User: The target is a bacterial DUF5655 domain-containing protein, and the binder is a nanobody.

Target sequence: MRFEIEGPFKENIYILMRKINYYFFKKDEQKGELEFARPAKGYPRFHLFVKTKDDSLILNLHLDQKKPTYEGVPAHAGEYDSETVQKEAGRIKEILK

Starting nanobody: QVQLVESGGGLVQPGGSLRLSCAASGFSLGDFSMIWVRQAPGKGPEWIAYIRRRGSEKRDDSTKGRFTISRDNAKNTLYLQMTSLKPEDTALYYCARYELLTGPIMYRGPGTQVTVSS

In silico complex, binder last:
Amino acid sequence: MRFEIEGPFKENIYILMRKINYYFFKKDEQKGELEFARPAKGYPRFHLFVKTKDDSLILNLHLDQKKPTYEGVPAHAGEYDSETVQKEAGRIKEILK
Amino acid sequence: QVQLVESGGGLVQPGGSLRLSCAASGFSLGDFSMIWVRQAPGKGPEWIAYIRRRGSEKRDDSTKGRFTISRDNAKNTLYLQMTSLKPEDTALYYCARYELLTGPIMYRGPGTQVTVSS
Repeated sequence: MRFEIEGPFKENIYILMRKINYYFFKKDEQKGELEFARPAKGYPRFHLFVKTKDDSLILNLHLDQKKPTYEGVPAHAGEYDSETVQKEAGRIKEILK
Repeated sequence: QVQLVESGGGLVQPGGSLRLSCAASGFSLGDFSMIWVRQAPGKGPEWIAYIRRRGSEKRDDSTKGRFTISRDNAKNTLYLQMTSLKPEDTALYYCARYELLTGPIMYRGPGTQVTVSS
């Protein structure tokens, strides 16, 4: 699920993600994208991909029910637009608004 | 090297006006969103005004519209026009380049002191 939260924000991305209980996972310098997860370990877990556009956040959220079976292959039970993912996106929007 | 240097602070009577300047070097001011921040003794930083790159200004309502942010891209200078000054406006005022990734006040100047005394 992709959504935008309009800035400006008074804190950096890492502090904002901790406010919503997301933990830094990795950075993709080629894409200019940061990945966060909630919880930090275990499943099911949310993955949140974060880009910036000017002073706004561009967020892409999905839920992984299970650990990936193979390296480099997405989790088989990934959820991208479920009611659970929509509720989580709603929680994020409310906290960061 | 990124550098911001504020000027125009000083002692002013209540009800008075001041214009603060922030000279930028090492980058083009118009390519970044910019903010004015103040910090009074014993308080945390308070956002006063914000101007978007290539866009309109926004203000934090704490000043009730008494302060106006502007910039002159040709002079690479940011301004804060302050009016109807009150003793509670006494603080160190600094400009900052807005950076969402590293922190919105990471790249700032040393500030200029504004003292409003009756």

Where does the nanobody sit?

Advisor: It covers two target loops, around Pro8 and the acidic pair Asp54 and Asp55, and a neighbouring hydrophobic patch that includes Phe9, Ile13 and Leu57. Numbering is sequential along each chain, not by an antibody scheme. All structures here are modelled, and every effect on binding is a prediction, not a measurement.

User: Should the Leu100Tyr mutant bind worse than its parent, the starting nanobody?

Advisor: No, it should bind far better, and it becomes the parent. In CDR3, leucine rests against target Phe9, Ile13, Thr52 and Leu57, with a backbone hydrogen bond to Ile13. Tyrosine keeps most of that packing, adds Asn12 and Asp55, and hydrogen-bonds to the backbone of target Glu11 and Ile13, while its own backbone bonds to Asp55. A ring tipped with a hydroxyl seems to suit this greasy patch edged by polar backbone. Binder Ser33 and Arg52 also gain hydrogen bonds.

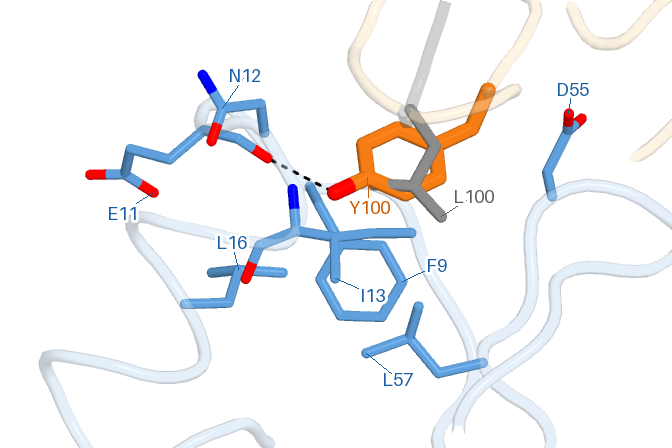
Leu100Tyr, with the old side chain gray, the new one orange, and target residues including Phe9, Glu11 and Ile13 blue. In every panel, a dashed line is a polar contact in that particular model; the text goes by what most predictions agree on, which may be fewer bonds.

User: Is Gly103Tyr predicted to improve on this parent?

Advisor: No, it is a large predicted step backward. This CDR3 glycine only grazes target Asn12, and the mutant cannot be placed reliably. The loop may need glycine's small size or flexibility.

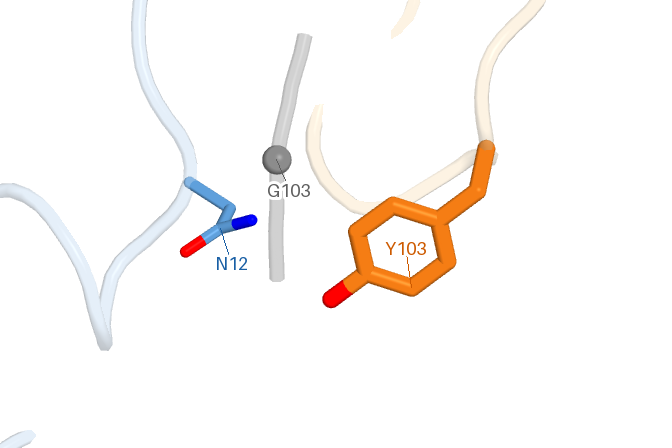
Gly103Tyr, overlaid on the parent's pose beside target Asn12.

User: Does Glu99Met show enhanced predicted affinity?

Advisor: No, greatly diminished. The CDR3 glutamate only brushes target Asp55, and methionine makes no lasting contact. However, binder Tyr100 loses its packing against target Ile13 and its bond to Asp55, and binder Arg52 loses its bond to target Asp54. Glu99 may help position the residues that do make contact.

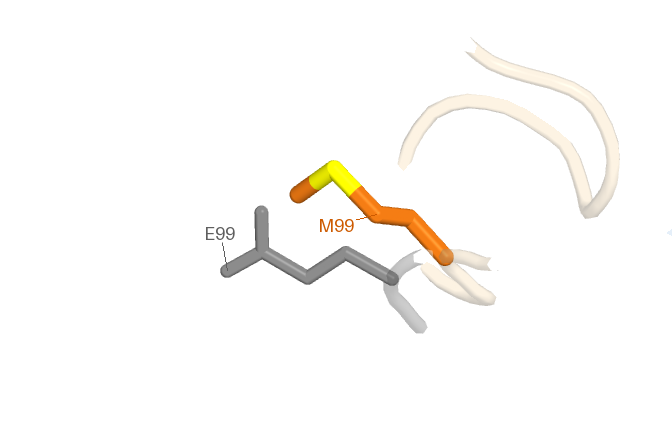
Glu99Met, with the parent overlaid on the mutant's pose.

User: Is complex formation favoured or disfavoured by Tyr50Ser, Ser56Gln, Tyr98Ser and Tyr100Ala together?

Advisor: Strongly disfavoured in the prediction, with no dependable pose. In the parent's CDR2, Tyr50 lies against target Gly7 and Pro8, and Ser56 bonds to target Glu6. In CDR3, Tyr98 touches target Pro8 and Asp55 and bonds to the Phe9 backbone. Removing both rings along with Tyr100 probably strips away much of the packing, though no single swap can be blamed.

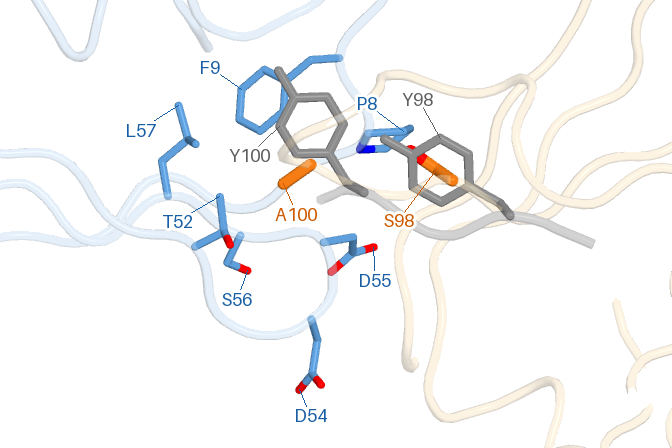
Tyr100Ala and Tyr98Ser near target Pro8, Phe9 and Asp55.

User: Should Tyr50His alone bind worse than the parent?

Advisor: Yes, it should bind far worse, and its placement is uncertain. Histidine is smaller and more polar, so it may cover target Gly7 and Pro8 poorly, whereas tyrosine's broad ring pairs well with proline.

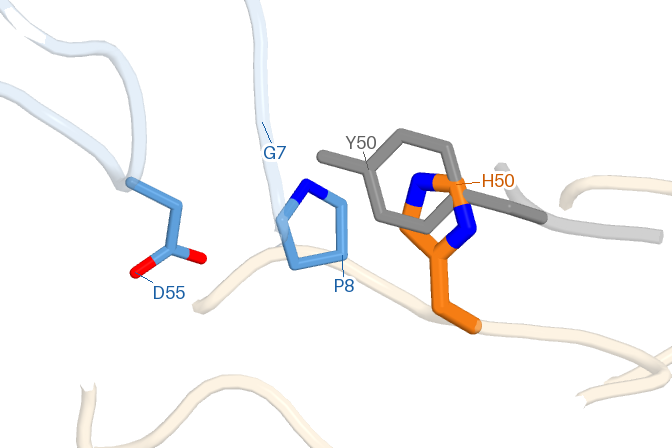
Tyr50His beside target Gly7, Pro8 and Asp55.

User: Is Arg52Ile expected to be an improvement?

Advisor: No, a large setback is expected. This CDR2 arginine forms salt bridges with target Glu4 and Glu6, and hydrogen bonds with target Ser56 and the Asp54 backbone. Isoleucine's side chain offers neither charge nor hydrogen bonds, which may be why no clear binding mode emerges.

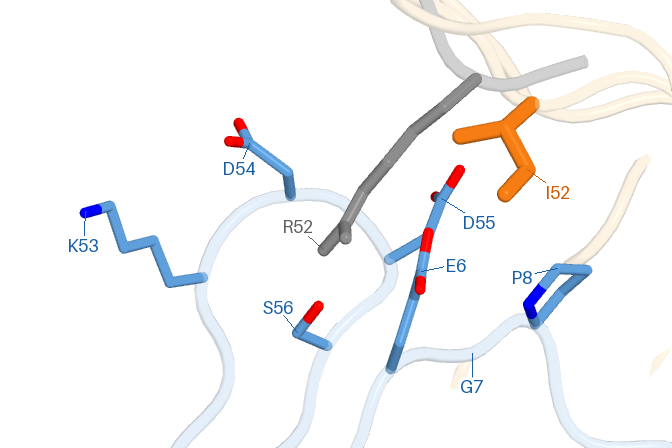
Arg52Ile near target Glu6, Asp54 and Ser56.

User: Do Arg52Val, Ser56Ala, Leu101Phe and Thr102Ser together enhance affinity?

Advisor: No, predicted affinity is much diminished, and the pose is unresolved. The CDR2 swaps remove polar groups that engage target Glu6. In the parent's CDR3, Leu101 and Thr102 bond through their backbones to target Thr52 and Ile13, respectively. Losing arginine could suffice as an explanation, so the other swaps cannot be judged.

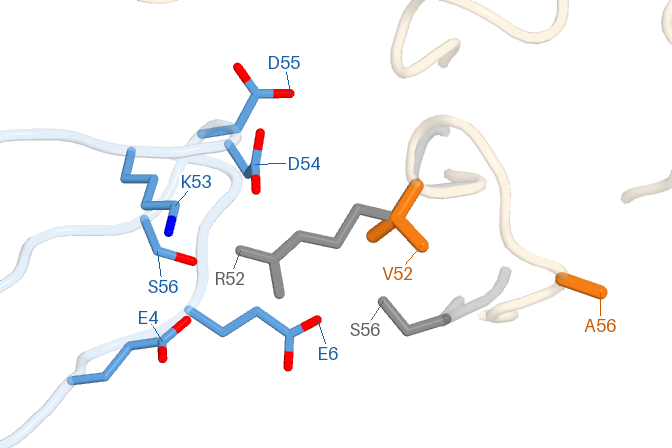
Arg52Val and Ser56Ala, overlaid on the parent's pose near target Glu4 and Glu6.

User: Do Arg52Gln, Lys58His, Tyr98Arg and Pro104Trp favour or disfavour complex formation?

Advisor: They are predicted to disfavour it strongly. In the parent, Lys58 of CDR2 bonds to the target's Gly7 backbone, and Pro104 of CDR3 leans on target Lys10 and Glu11. The mutant has no trustworthy placement, perhaps because it disturbs these while giving up the Arg52 salt bridges and the Tyr98 ring.

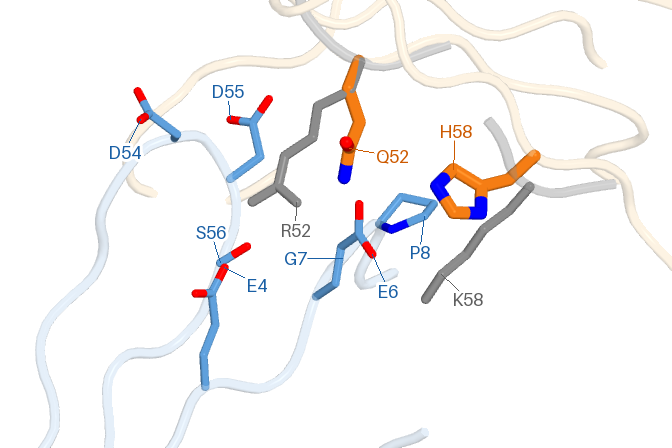
Arg52Gln and Lys58His, overlaid on the parent's pose near target Glu6 and Gly7.

User: Should Tyr100Ser bind worse than the parent?

Advisor: Yes, far worse by prediction, with no settled pose. Serine keeps a hydroxyl but is probably too short to reach the backbone of target Glu11 and Ile13, and it has no ring to set against Phe9.

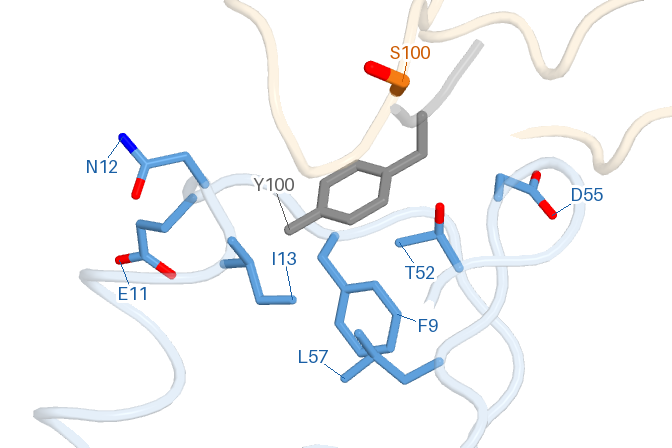
Tyr100Ser near target Phe9, Glu11 and Ile13.

User: Is Lys58Thr predicted to improve on the parent?

Advisor: No, it is a large step backward in the model. Lysine's bond to the target's Gly7 backbone disappears, and threonine finds no stable partner. Binder Arg52 also loses its packing against target Glu6 and its bond to target Ser56, while binder Tyr100 loses its bond to target Glu11. Lysine's reach may steady the wider interface.

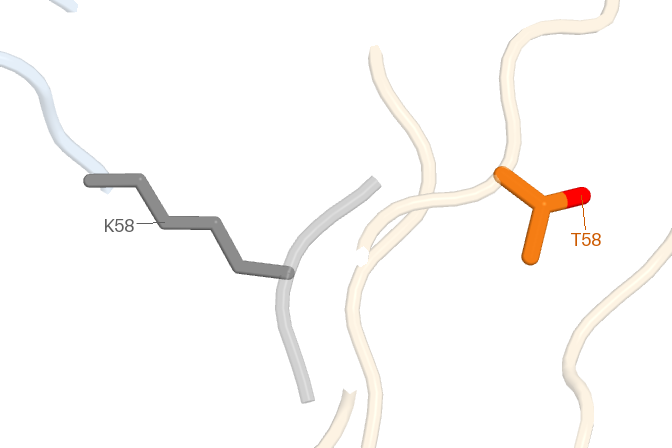
Lys58Thr, with the parent overlaid on the mutant's pose.

User: Does the mutant with Arg52Tyr, Lys58Gln, Tyr98Val and Thr102Phe show enhanced affinity?

Advisor: No, computed affinity falls sharply. The swaps replace side chains that meet target Glu6, Gly7, Pro8 and Ile13, and no reliable arrangement results. Losing positive charge beside an acidic surface plausibly contributes, but the effects cannot be separated.

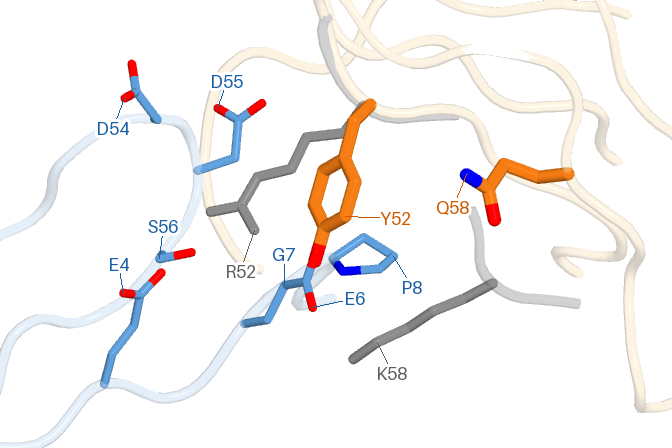
Arg52Tyr and Lys58Gln, overlaid on the parent's pose near target Glu6, Gly7 and Asp54.

User: Is complex formation favoured or disfavoured by Arg53Lys?

Advisor: Neither; it is predicted to be about the same, so the parent stays. Both residues at this CDR2 position form a salt bridge with target Asp54, suggesting that either positive side chain serves.

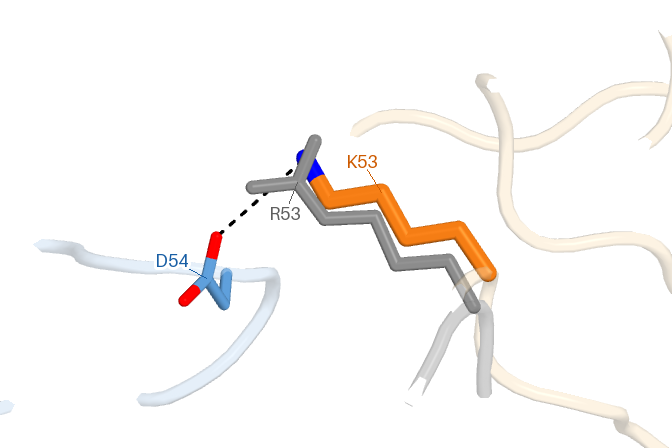
Arg53Lys beside target Asp54.

User: Should Tyr100Lys bind worse than the parent?

Advisor: Yes, it should bind far worse, and its position on the target is unclear. Although target Asp55 is nearby, a flexible charged chain probably cannot reproduce tyrosine's fit against Phe9 and Ile13.

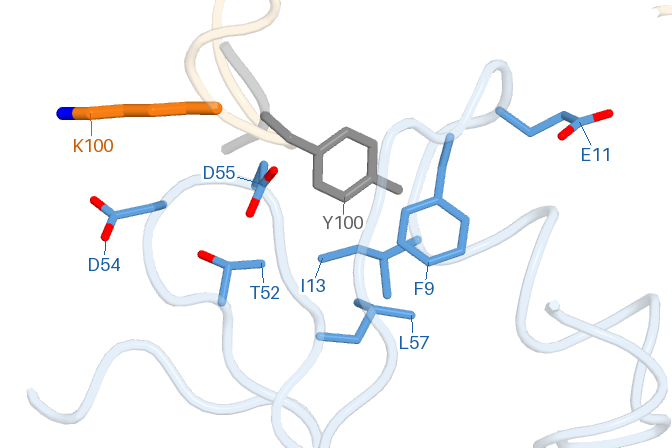
Tyr100Lys near target Phe9, Ile13 and Asp55.

User: Are Ser28Thr, Ser33Ile, Leu101Ser and Thr102Phe together predicted to be an improvement?

Advisor: Yes, a predicted improvement, and this mutant becomes the parent. Phe102 keeps threonine's backbone bond and packing with target Ile13, and extends to target Leu34, Val50, Lys51 and Thr52. In CDR1, Ile33 trades serine's hydrogen bond to target Asp55 for packing against Pro8 and Asp55. Binder Ser101 only skims target Thr52, losing the backbone bond there, and position 28 makes no lasting contact before or after.

Elsewhere, binder Arg53 gains a salt bridge to target Asp55, binder Tyr100 reaches target Leu57, and binder Arg52 exchanges its bonds to target Asp54 and Ser56 for one to Gly7. Added hydrophobic contact at 102 and 33 is a plausible cause, but no swap is isolated.

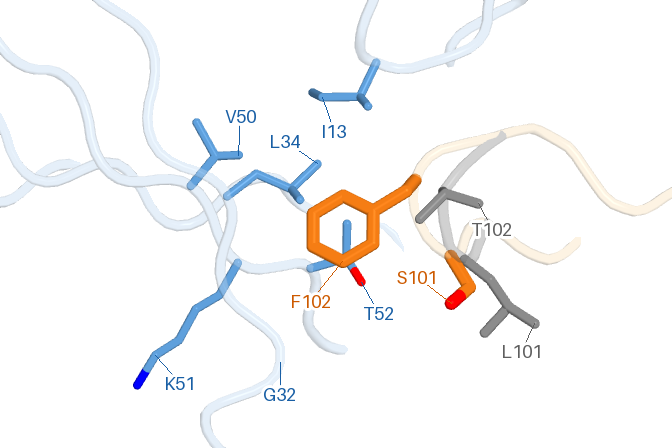
Thr102Phe and Leu101Ser near target Ile13, Leu34, Val50 and Thr52.

User: Do Tyr50Gln, Arg52Trp, Tyr100Leu and Phe102Tyr enhance affinity over this parent?

Advisor: No, modelled affinity is greatly diminished, with no convincing pose. The mutant gives up a ring on target Pro8, the charge facing Glu6 and the hydroxyl bonding to Glu11 and Ile13. Any of these could matter, leaving the effect of Phe102Tyr unknown.

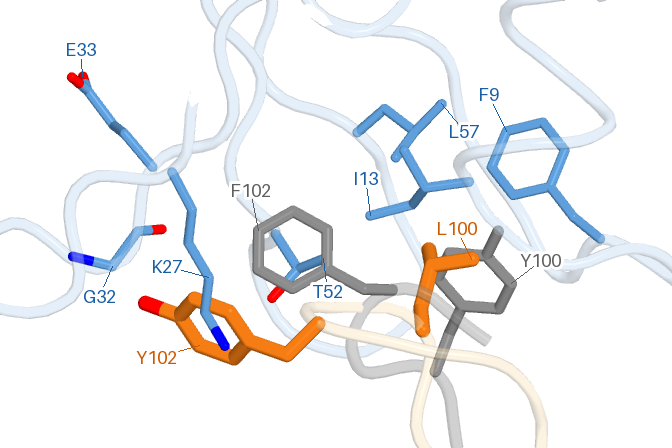
Tyr100Leu and Phe102Tyr near target Phe9, Ile13 and Thr52.

User: Is complex formation favoured or disfavoured by Ile33Tyr, Tyr50Ile, Arg52Asn and Glu57Lys?

Advisor: Strongly disfavoured by prediction, and the mutant cannot be positioned with confidence. Binder Ile33 and Tyr50 both touch target Pro8, so exchanging their shapes may spoil that fit, and asparagine cannot keep the salt bridge to target Glu6. Binder Glu57, in CDR2, has no persistent target contact to indicate its role.

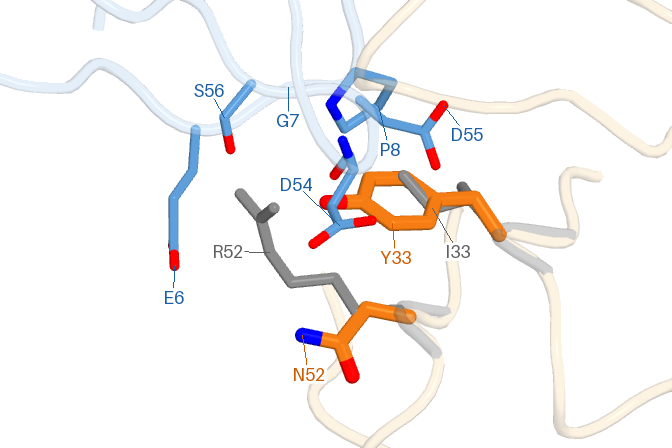
Ile33Tyr and Arg52Asn, overlaid on the parent's pose near target Glu6, Pro8 and Asp55.

User: Which design comes out best overall?

Advisor: The one carrying Ser28Thr, Ser33Ile, Leu100Tyr, Leu101Ser and Thr102Phe. It is predicted to bind far better than the starting nanobody, and its interface is modelled confidently.

Final sequence: QVQLVESGGGLVQPGGSLRLSCAASGFTLGDFIMIWVRQAPGKGPEWIAYIRRRGSEKRDDSTKGRFTISRDNAKNTLYLQMTSLKPEDTALYYCARYEYSFGPIMYRGPGTQVTVSS

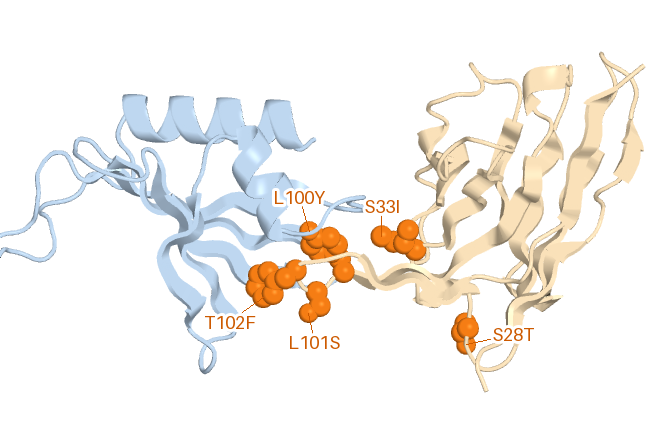
The final complex, with the target pale blue, the binder pale orange, and side chains that differ from the start as orange spheres.

User: What does this target want from a binder?

Advisor: The predictions favour tyrosine at binder position 100, packing against target Phe9 while bonding to nearby backbone. They favour covering target Pro8 with binder Tyr50 and Tyr98, alongside framework Trp47. The acidic surface appears to suit arginine at binder position 52 and arginine or lysine at 53, with Lys58 reaching the target backbone. Hydrophobic Ile33 and Phe102 extend the binder's packing, though they are favoured only as part of a group of swaps.

The predictions argue against serine, lysine or leucine at 100, histidine at 50, threonine at 58 and uncharged replacements at 52. They also favour keeping binder Glu99 and Gly103: a residue that hardly meets the target is not necessarily free to change.